Client: The target is a bacterial HTH cro/C1-type domain-containing protein: MSEILREEFMAPLKISAYFLAKRIGVPTSRIQDILHDRRQVTIDTSIRLGRFFGVSERYFLNLQNDIDIRNAKQRKGKEYQRIQKYDSA

The starting nanobody, numbered sequentially, is: QVQLQESGGGLVQPGGSLRLSCAASGFTVSKAVMSWVRQAPGEGREWVSSIFNKVKFLYYDDSVKGRFTIARDNVKNTLYLLMDSLKSDDTAVYYCTTLTADPETGEVGQVWGQGTQVTVSS

The two are predicted to dock like this:
């Protein structure tokens, strides 16, 4: 998540962490923590980023979830595949 | 100036396929975040897919994963959305879009094409 926010949104638009935080009304430390993988994007942050960048309110949250699921499957994919579907019949 | 023009929409039956094109001018598609967005009548905008400049990652909304493919052709400076296994729920106007910033104010804006209609009906 941090790489996409930094390299695909902030850097091409020449936006600093300080500027972004000020414009979306959060402490700069929140943005810095996200950029350094110390904090995940929350619902609140996703809404704020979506409004600022002009994308849907869920865009950044959905993106984070997609990346995290992909990463989890790379680490534990075989473990997940051993879980059997519940059979109520 | 940055301009985007979509094409390739049309009427198809369920299970059919379409390829949408987005011709770009005023910038290089490989150097920007490009997205496909759709909007059905009376609905909000839905981000369908994104392709990124530096990050080797393709974003797809859950509703289209496995059915839609985003691609770009750097020679033609064109973005594509390949749509397979179309359903009636895919009926919408499809837009391509990219982000820009005003160099003086730092205000972020989106550039939109005019849209192309996709209609999936039995």
């Amino acid at each position: 998540m941090s790489e996409i926010l930094r390299e695909e949104f902030m850097a091409p638009l020449k936006i600093s962490a300080y500027f972004l935080a000020k414009r979306i009304g959060v402490p700069t430390s929140r943005i810095q923590d996200i950029l350094h993988d110390r904090r995940q994007v929350t619902i609140d942050t996703s809404i704020r980023l979506g409004r600022f960048f002009g994308v849907s309110e869920r865009y950044f949250l959905n993106l984070q979830n997609d990346i995290d699921i992909r990463n989890a499957k790379q680490r534990k994919g075989k473990e997940y595949q051993r879980i059997q579907k519940y059979d109520s019949a | 100036q940055v301009q985007l023009q979509e094409s390739g929409g049309g009427l198809v039956q369920p299970g059919g396929s379409l390829r949408l094109s987005c011709a770009a001018s005023g910038f290089t598609v490989s150097k920007a975040v490009m997205s496909w967005v759709r909007q059905a009548p009376g609905e909000g905008r839905e981000w369908v897919s994104s392709i990124f400049n530096k990050v080797k990652f393709l974003y797809y909304d859950d509703s289209v994963k496995g059915r839609f493919t985003i691609a770009r052709d750097n020679v033609k400076n064109t973005l594509y959305l390949l749509m397979d296994s179309l359903k009636s729920d895919d009926t919408a106007v499809y837009y391509c879009t990219t982000l820009t910033a005003d160099p003086e104010t730092g205000e972020v804006g989106q550039v939109w094409g005019q849209g192309t209609q996709v209609t999936v009906s039995s």

Consultant: Every structure and binding outcome here is computed, not measured.

Client: In the first round, is the binder with p.Phe57Tyr and p.Ala101Arg an upgrade or a downgrade?

Consultant: Binder Phe57, in CDR2, rests against target Ile4, Leu63, Asp66, Ile67 and Arg70; CDR3's Ala101 meets target Leu13. The pair is a predicted upgrade and becomes the working design. Both positions keep their contacts and add hydrogen bonds, Tyr57 to target Asp66 and Arg101 to the target's Leu13 backbone. Either could help.

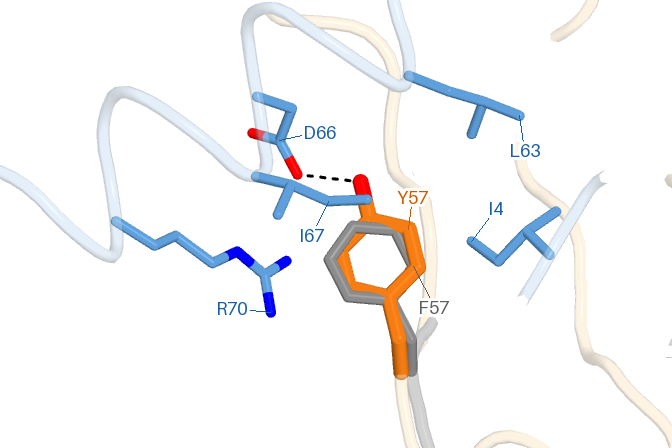
Here p.Phe57Tyr is shown (old side chain gray, new orange) with target Ile4, Leu63, Asp66, Ile67 and Arg70 (blue). Here and below, any dashes link polar atoms that lie close in one sampled model; the description keeps to bonds found in a majority of the models.

Client: What's the verdict on adding p.Asn53Arg, p.Tyr57Phe and p.Leu99Pro?

Consultant: Asn53's backbone bonds to target Glu8, Tyr57 bonds to target Asp66, and Leu99 contacts target Phe9, Leu13 and Phe53. Favorable: predicted binding strengthens, making this the working design. Arg53 adds a salt bridge to target Glu7 and leans on target Pro12. Phe57 loses the hydrogen bond, and Pro99 keeps only target Phe9. No single mutation can take the credit.

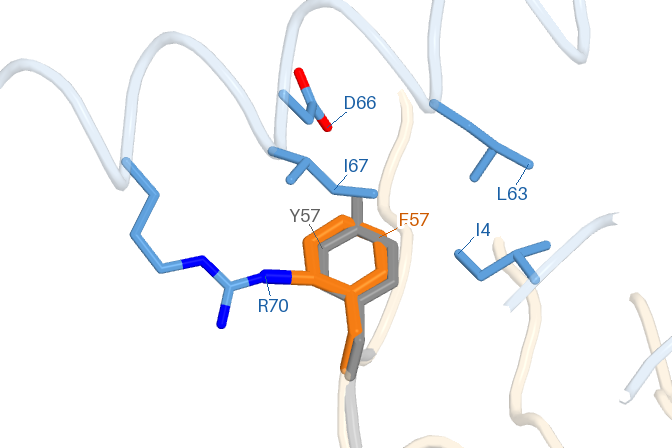
Mutation p.Tyr57Phe appears beside target Asp66, Ile67 and Arg70.

Client: Do p.Val33Pro, p.Thr100Arg and p.Gln110Leu impair binding?

Consultant: CDR1's Val33 touches target Phe9, Thr100 grazes target Leu13, and Gln110 bonds to the target's Phe53 backbone. Yes, predicted binding is impaired. Pro33 meets target Glu8 instead and Arg100 stays peripheral. Leu110 still touches target Gly54 but cannot make glutamine's hydrogen bond, a possible cost.

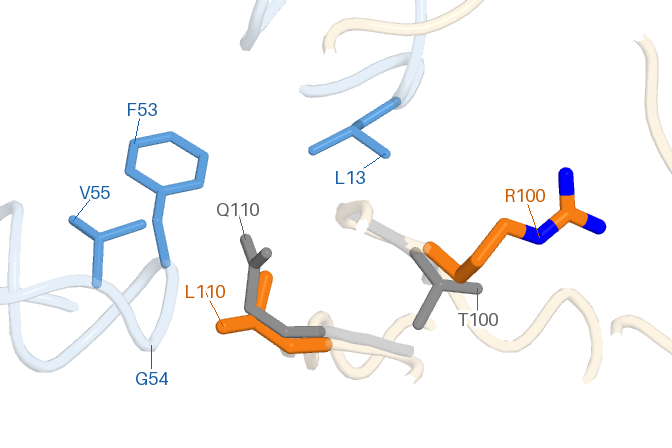
Target Leu13, Phe53 and Gly54 accompany p.Gln110Leu and p.Thr100Arg.

Client: Would you expect p.Ser50Thr, p.Tyr59Val and p.Arg101Gln to destabilise the complex?

Consultant: Ser50 hydrogen-bonds to target Tyr59, binder Tyr59 to target Asn62, and Arg101 to the target backbone at Leu13 and Lys14. Yes, it is likely severely destabilised. No reliable pose emerges, so blaming the loss of those bonds is conjecture.

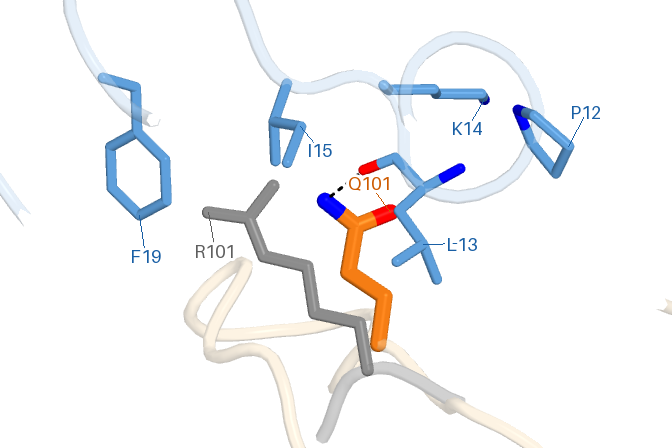
Mutation p.Arg101Gln appears with target Leu13, Lys14 and Phe19.

Client: Are p.Gly106Gln and p.Val108Thr bad news for binding?

Consultant: In CDR3, Gly106 skims target Phe19 and Arg23, while Val108 contacts target Phe52 and Phe53. Neither good nor bad, by prediction, so the working design stays. Gln106 settles against target Phe19 and Thr108 bonds to the target's Phe52 backbone, without evident benefit.

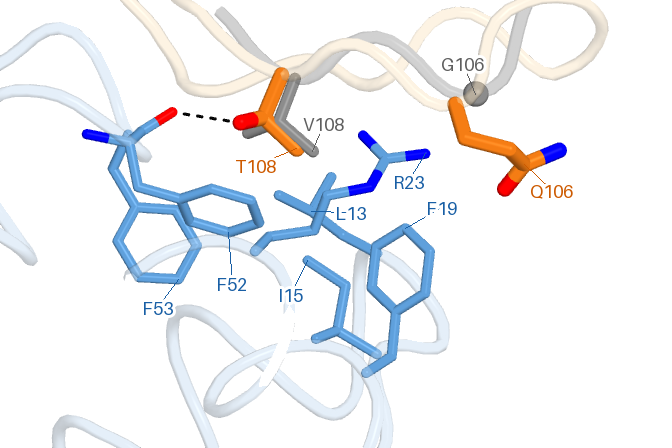
Target Phe19, Arg23, Phe52 and Phe53 accompany p.Val108Thr and p.Gly106Gln.

Client: Is p.Tyr59Gln with p.Gln110Thr an upgrade or a downgrade?

Consultant: Binder Tyr59 lies along a target helix, against its Tyr59, Asn62, Leu63 and Asp66; Gln110 holds the target's Phe53 backbone. A large predicted downgrade. Gln59 bonds to target Tyr59 but covers less of the helix, while Thr110 hardly reaches the target and binder Ser50 loses its bond. Lost ring packing and lost polar contacts may both matter.

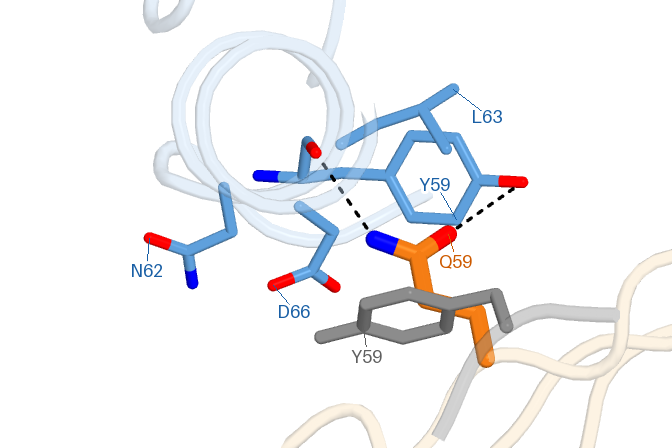
Mutation p.Tyr59Gln appears beside target Tyr59, Asn62, Leu63 and Asp66.

Client: What's the verdict on p.Arg53Tyr, p.Tyr59Gln and p.Thr100Phe?

Consultant: Arg53 pairs with target Glu7, binder Tyr59 lines that helix, and Thr100 brushes target Leu13. Unfavorable: much weaker predicted binding. Tyr53 keeps the backbone bonds without the salt bridge, Gln59 contacts only target Tyr59, and Phe100 remains marginal. Sharing p.Tyr59Gln with the previous round makes that mutation the leading suspect.

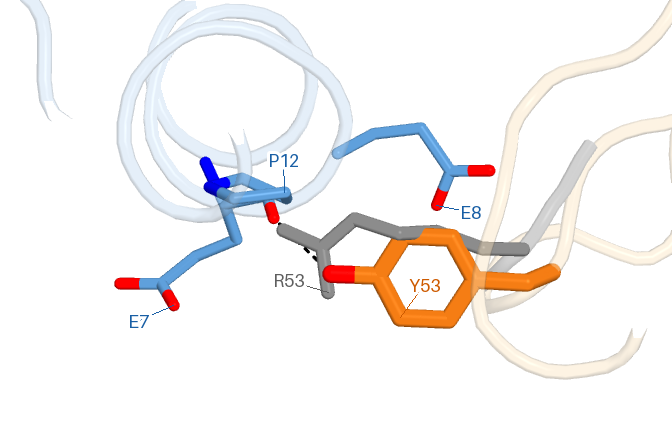
With the old binder laid onto the new pose, p.Arg53Tyr appears by target Glu7, Glu8 and Pro12.

Client: Do p.Thr100Arg, p.Pro103Glu and p.Glu107Gln impair binding?

Consultant: Thr100 and Glu107 only graze target Leu13 and Arg23 respectively; Pro103 has no lasting contact. No, predicted binding is intact, though the working design stays. The replacements are equally detached, which probably explains the tolerance. This also suggests Arg100 is not the problem in round three.

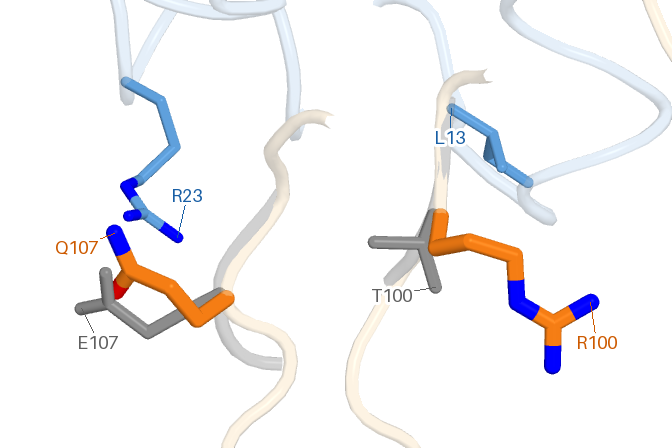
Target Leu13 and Arg23 accompany p.Thr100Arg and p.Glu107Gln.

Client: Would p.Pro99Val and p.Gln110Arg destabilise the complex?

Consultant: Pro99 sits against target Phe9, and Gln110 engages target Phe53 and Gly54. Yes, marked destabilisation is expected. The pose shifts, with Val99 on target Leu13 and Phe53, and Arg110 bonding to the target's Arg51 backbone. Binder Trp47 and Ser50 lose their hold on target Tyr59, so the rearrangement may cost more than it gains.

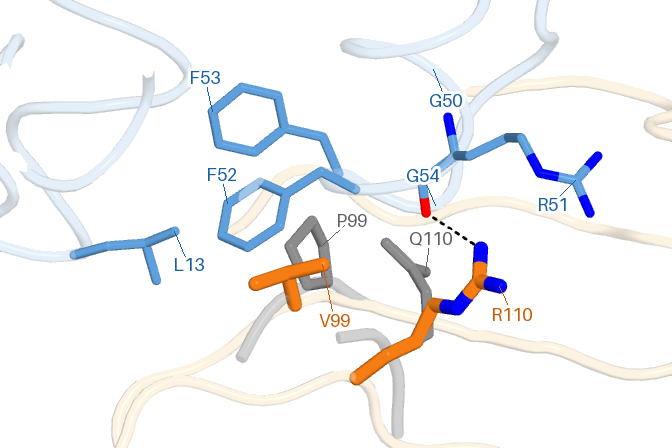
With the old binder laid onto the new pose, p.Gln110Arg and p.Pro99Val appear by target Leu13, Arg51 and Phe53.

Client: Are p.Arg53Leu and p.Gly109Leu bad news?

Consultant: Arg53 engages target Glu7, Glu8 and Pro12, while Gly109 scarcely meets target Phe53. Yes, very bad news for predicted binding. Leu53 retains target Pro12 and the backbone bond to target Glu8, and Leu109 finds no stable partner. Leucine may suit the acidic patch poorly, or CDR3 may need glycine's flexibility; the contacts don't settle it.

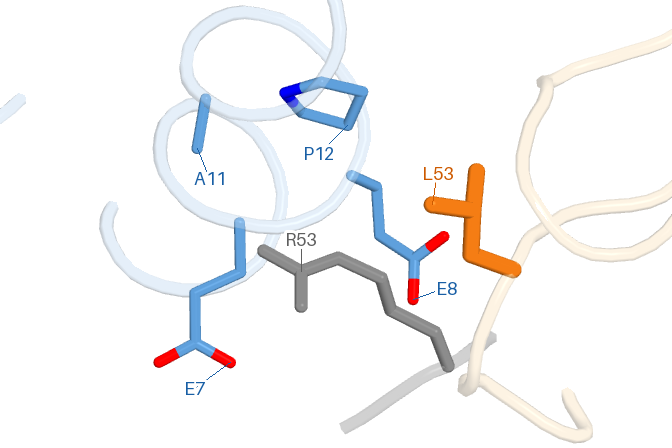
Mutation p.Arg53Leu appears beside target Glu7, Glu8 and Pro12.

Client: Are p.Phe52His, p.Arg53Ser and p.Val55Tyr an upgrade or a downgrade?

Consultant: Binder Phe52 contacts target Ile4, Glu8 and Leu63; Arg53 pairs with target Glu7; binder Val55 meets target Glu3, Ile4 and Glu8. A predicted downgrade. His52 trades target Leu63 for target Tyr59, Ser53 bonds to target Glu8, and Tyr55 reaches target Arg70 but loses its backbone bond to target Glu8. CDR2 plausibly fits less snugly.

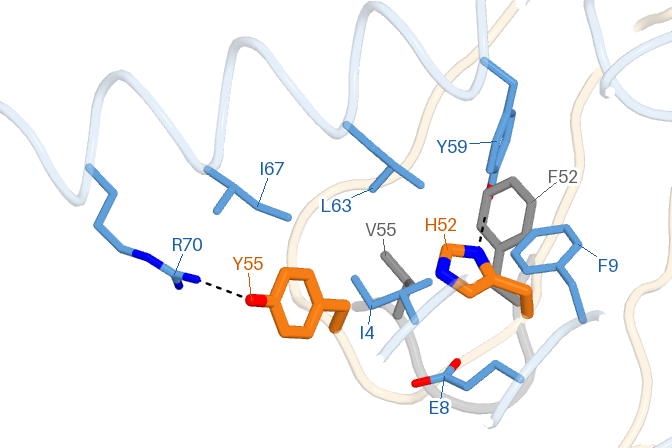
With the old binder laid onto the new pose, p.Phe52His and p.Val55Tyr appear by target Ile4, Glu8, Tyr59 and Arg70.

Client: What's the verdict on p.Phe57Val and p.Thr100Ala?

Consultant: Phe57 covers target Asp66, Ile67 and Arg70, whereas Thr100 merely skims target Leu13. Unfavorable: far weaker predicted binding, with no dependable pose. Since position 100 tolerates arginine, the likelier cause is valine being too short to replace the ring.

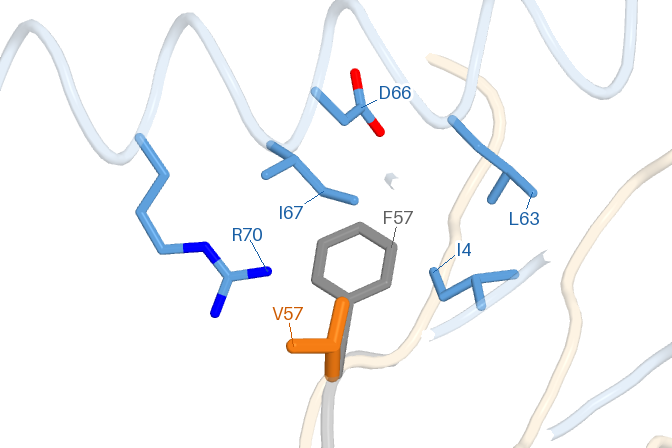
With the variant laid onto the earlier pose, p.Phe57Val appears by target Asp66, Ile67 and Arg70.

Client: Do p.Val55Ser, p.Phe57Gln and p.Arg101Ile impair binding?

Consultant: Binder Val55 and Phe57 cover patches around target Ile4 and Ile67 respectively, and Arg101 grips the target's Leu13 and Lys14 backbone. Yes, predicted binding is badly impaired, and the pose is too uncertain to read. Polar replacements may weaken the packing, and isoleucine's side chain cannot donate hydrogen bonds.

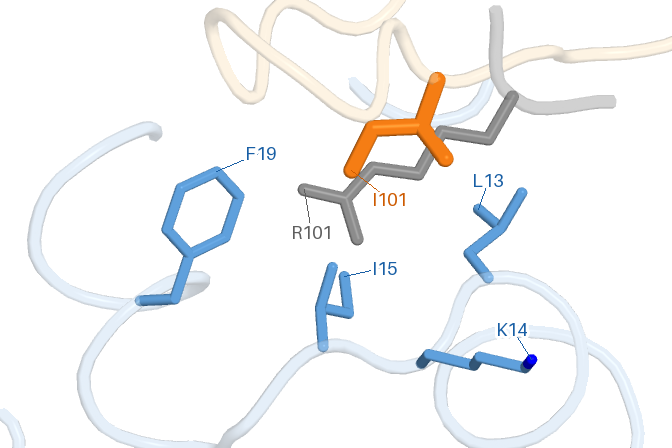
Target Leu13, Lys14, Ile15 and Phe19 accompany p.Arg101Ile.

Client: Would p.Ser50Asp, p.Arg53Glu and p.Phe57Leu destabilise the complex?

Consultant: Ser50 bonds to target Tyr59, Arg53 pairs with target Glu7, and Phe57 lies over target Ile67 and its neighbours. Yes, likely severely, and no trustworthy pose results. Glu53 could be repelled by target Glu7 and Glu8, although the new charge at 50 or the missing ring may contribute.

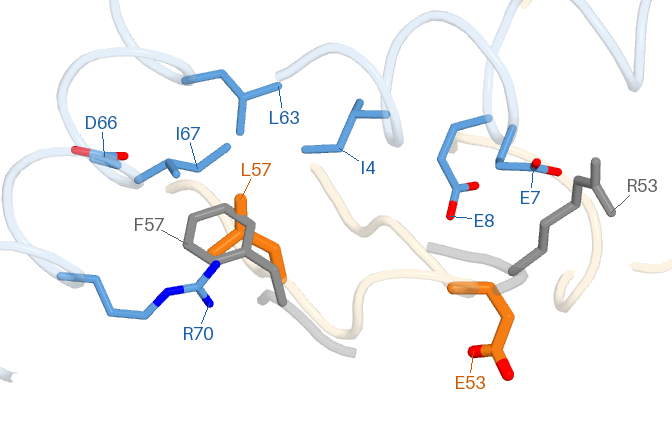
Mutations p.Phe57Leu and p.Arg53Glu appear with target Glu7, Glu8, Ile67 and Arg70.

Client: Are p.Arg53Thr and p.Thr100Ala bad news?

Consultant: Arg53 has its salt bridge to target Glu7, and Thr100 brushes target Leu13. Neither good nor bad in the predictions; the working design stays. Thr53 bonds to target Glu8 through both backbone and side chain, so the salt bridge seems dispensable. Ala100 remains peripheral, and its tolerance points to p.Phe57Val as the cause in round twelve.

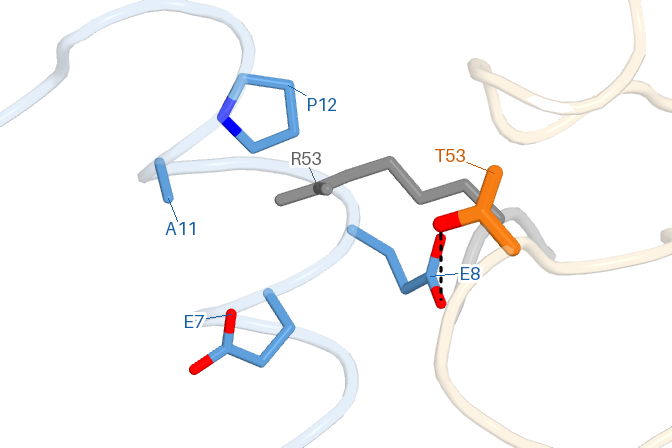
Target Glu7, Glu8 and Pro12 accompany p.Arg53Thr.

Client: Are p.Phe52Met, p.Arg53Lys and p.Tyr59Ile an upgrade or a downgrade?

Consultant: Binder Phe52 spans target Ile4 and Leu63, Arg53 pairs with target Glu7, and binder Tyr59 bonds to target Asn62. A steep predicted downgrade. Met52 now meets target Glu8, Phe9 and Tyr59, Lys53 makes no salt bridge, and Ile59 keeps only target Tyr59 and Leu63. Removing both rings plausibly loosens the interface.

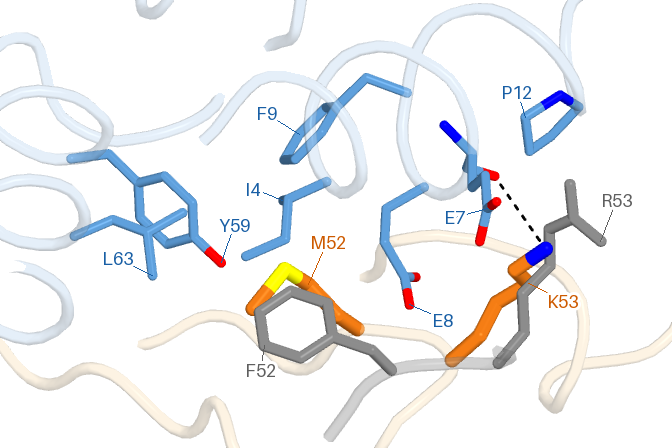
Mutations p.Phe52Met and p.Arg53Lys appear with target Ile4, Glu7, Glu8 and Tyr59.

Client: Which design is best overall?

Consultant: The working design from round two, predicted to bind far better than the start. It carries p.Asn53Arg, p.Leu99Pro and p.Ala101Arg, with Phe57 restored: QVQLQESGGGLVQPGGSLRLSCAASGFTVSKAVMSWVRQAPGEGREWVSSIFRKVKFLYYDDSVKGRFTIARDNVKNTLYLLMDSLKSDDTAVYYCTTPTRDPETGEVGQVWGQGTQVTVSS

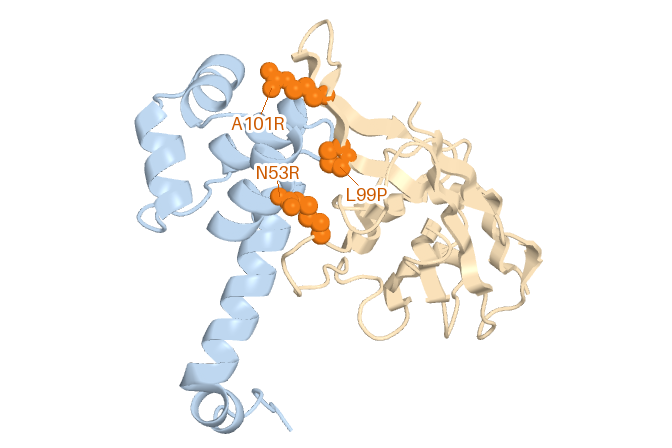
The whole complex shows the target in pale blue, the binder in pale orange and side chains differing from the start as orange spheres.

Client: What does this target want from a binder?

Consultant: The predictions favor an aromatic CDR2 against the target's helices: binder Phe52, Tyr59 and a ring at 57, supported by small Ser50 and Val55. At 53, arginine or threonine suits target Glu7 and Glu8. In CDR3, they favor Pro99 against target Phe9, with Arg101 and Gln110 hydrogen-bonding to the target's backbone. Binder positions 100, 103 and 106 to 108 tolerate the replacements tried.

They argue against shrinking the aromatics, placing acid or leucine at 53, or replacing Gln110. Because these mutations come in groups, each individual preference remains an inference.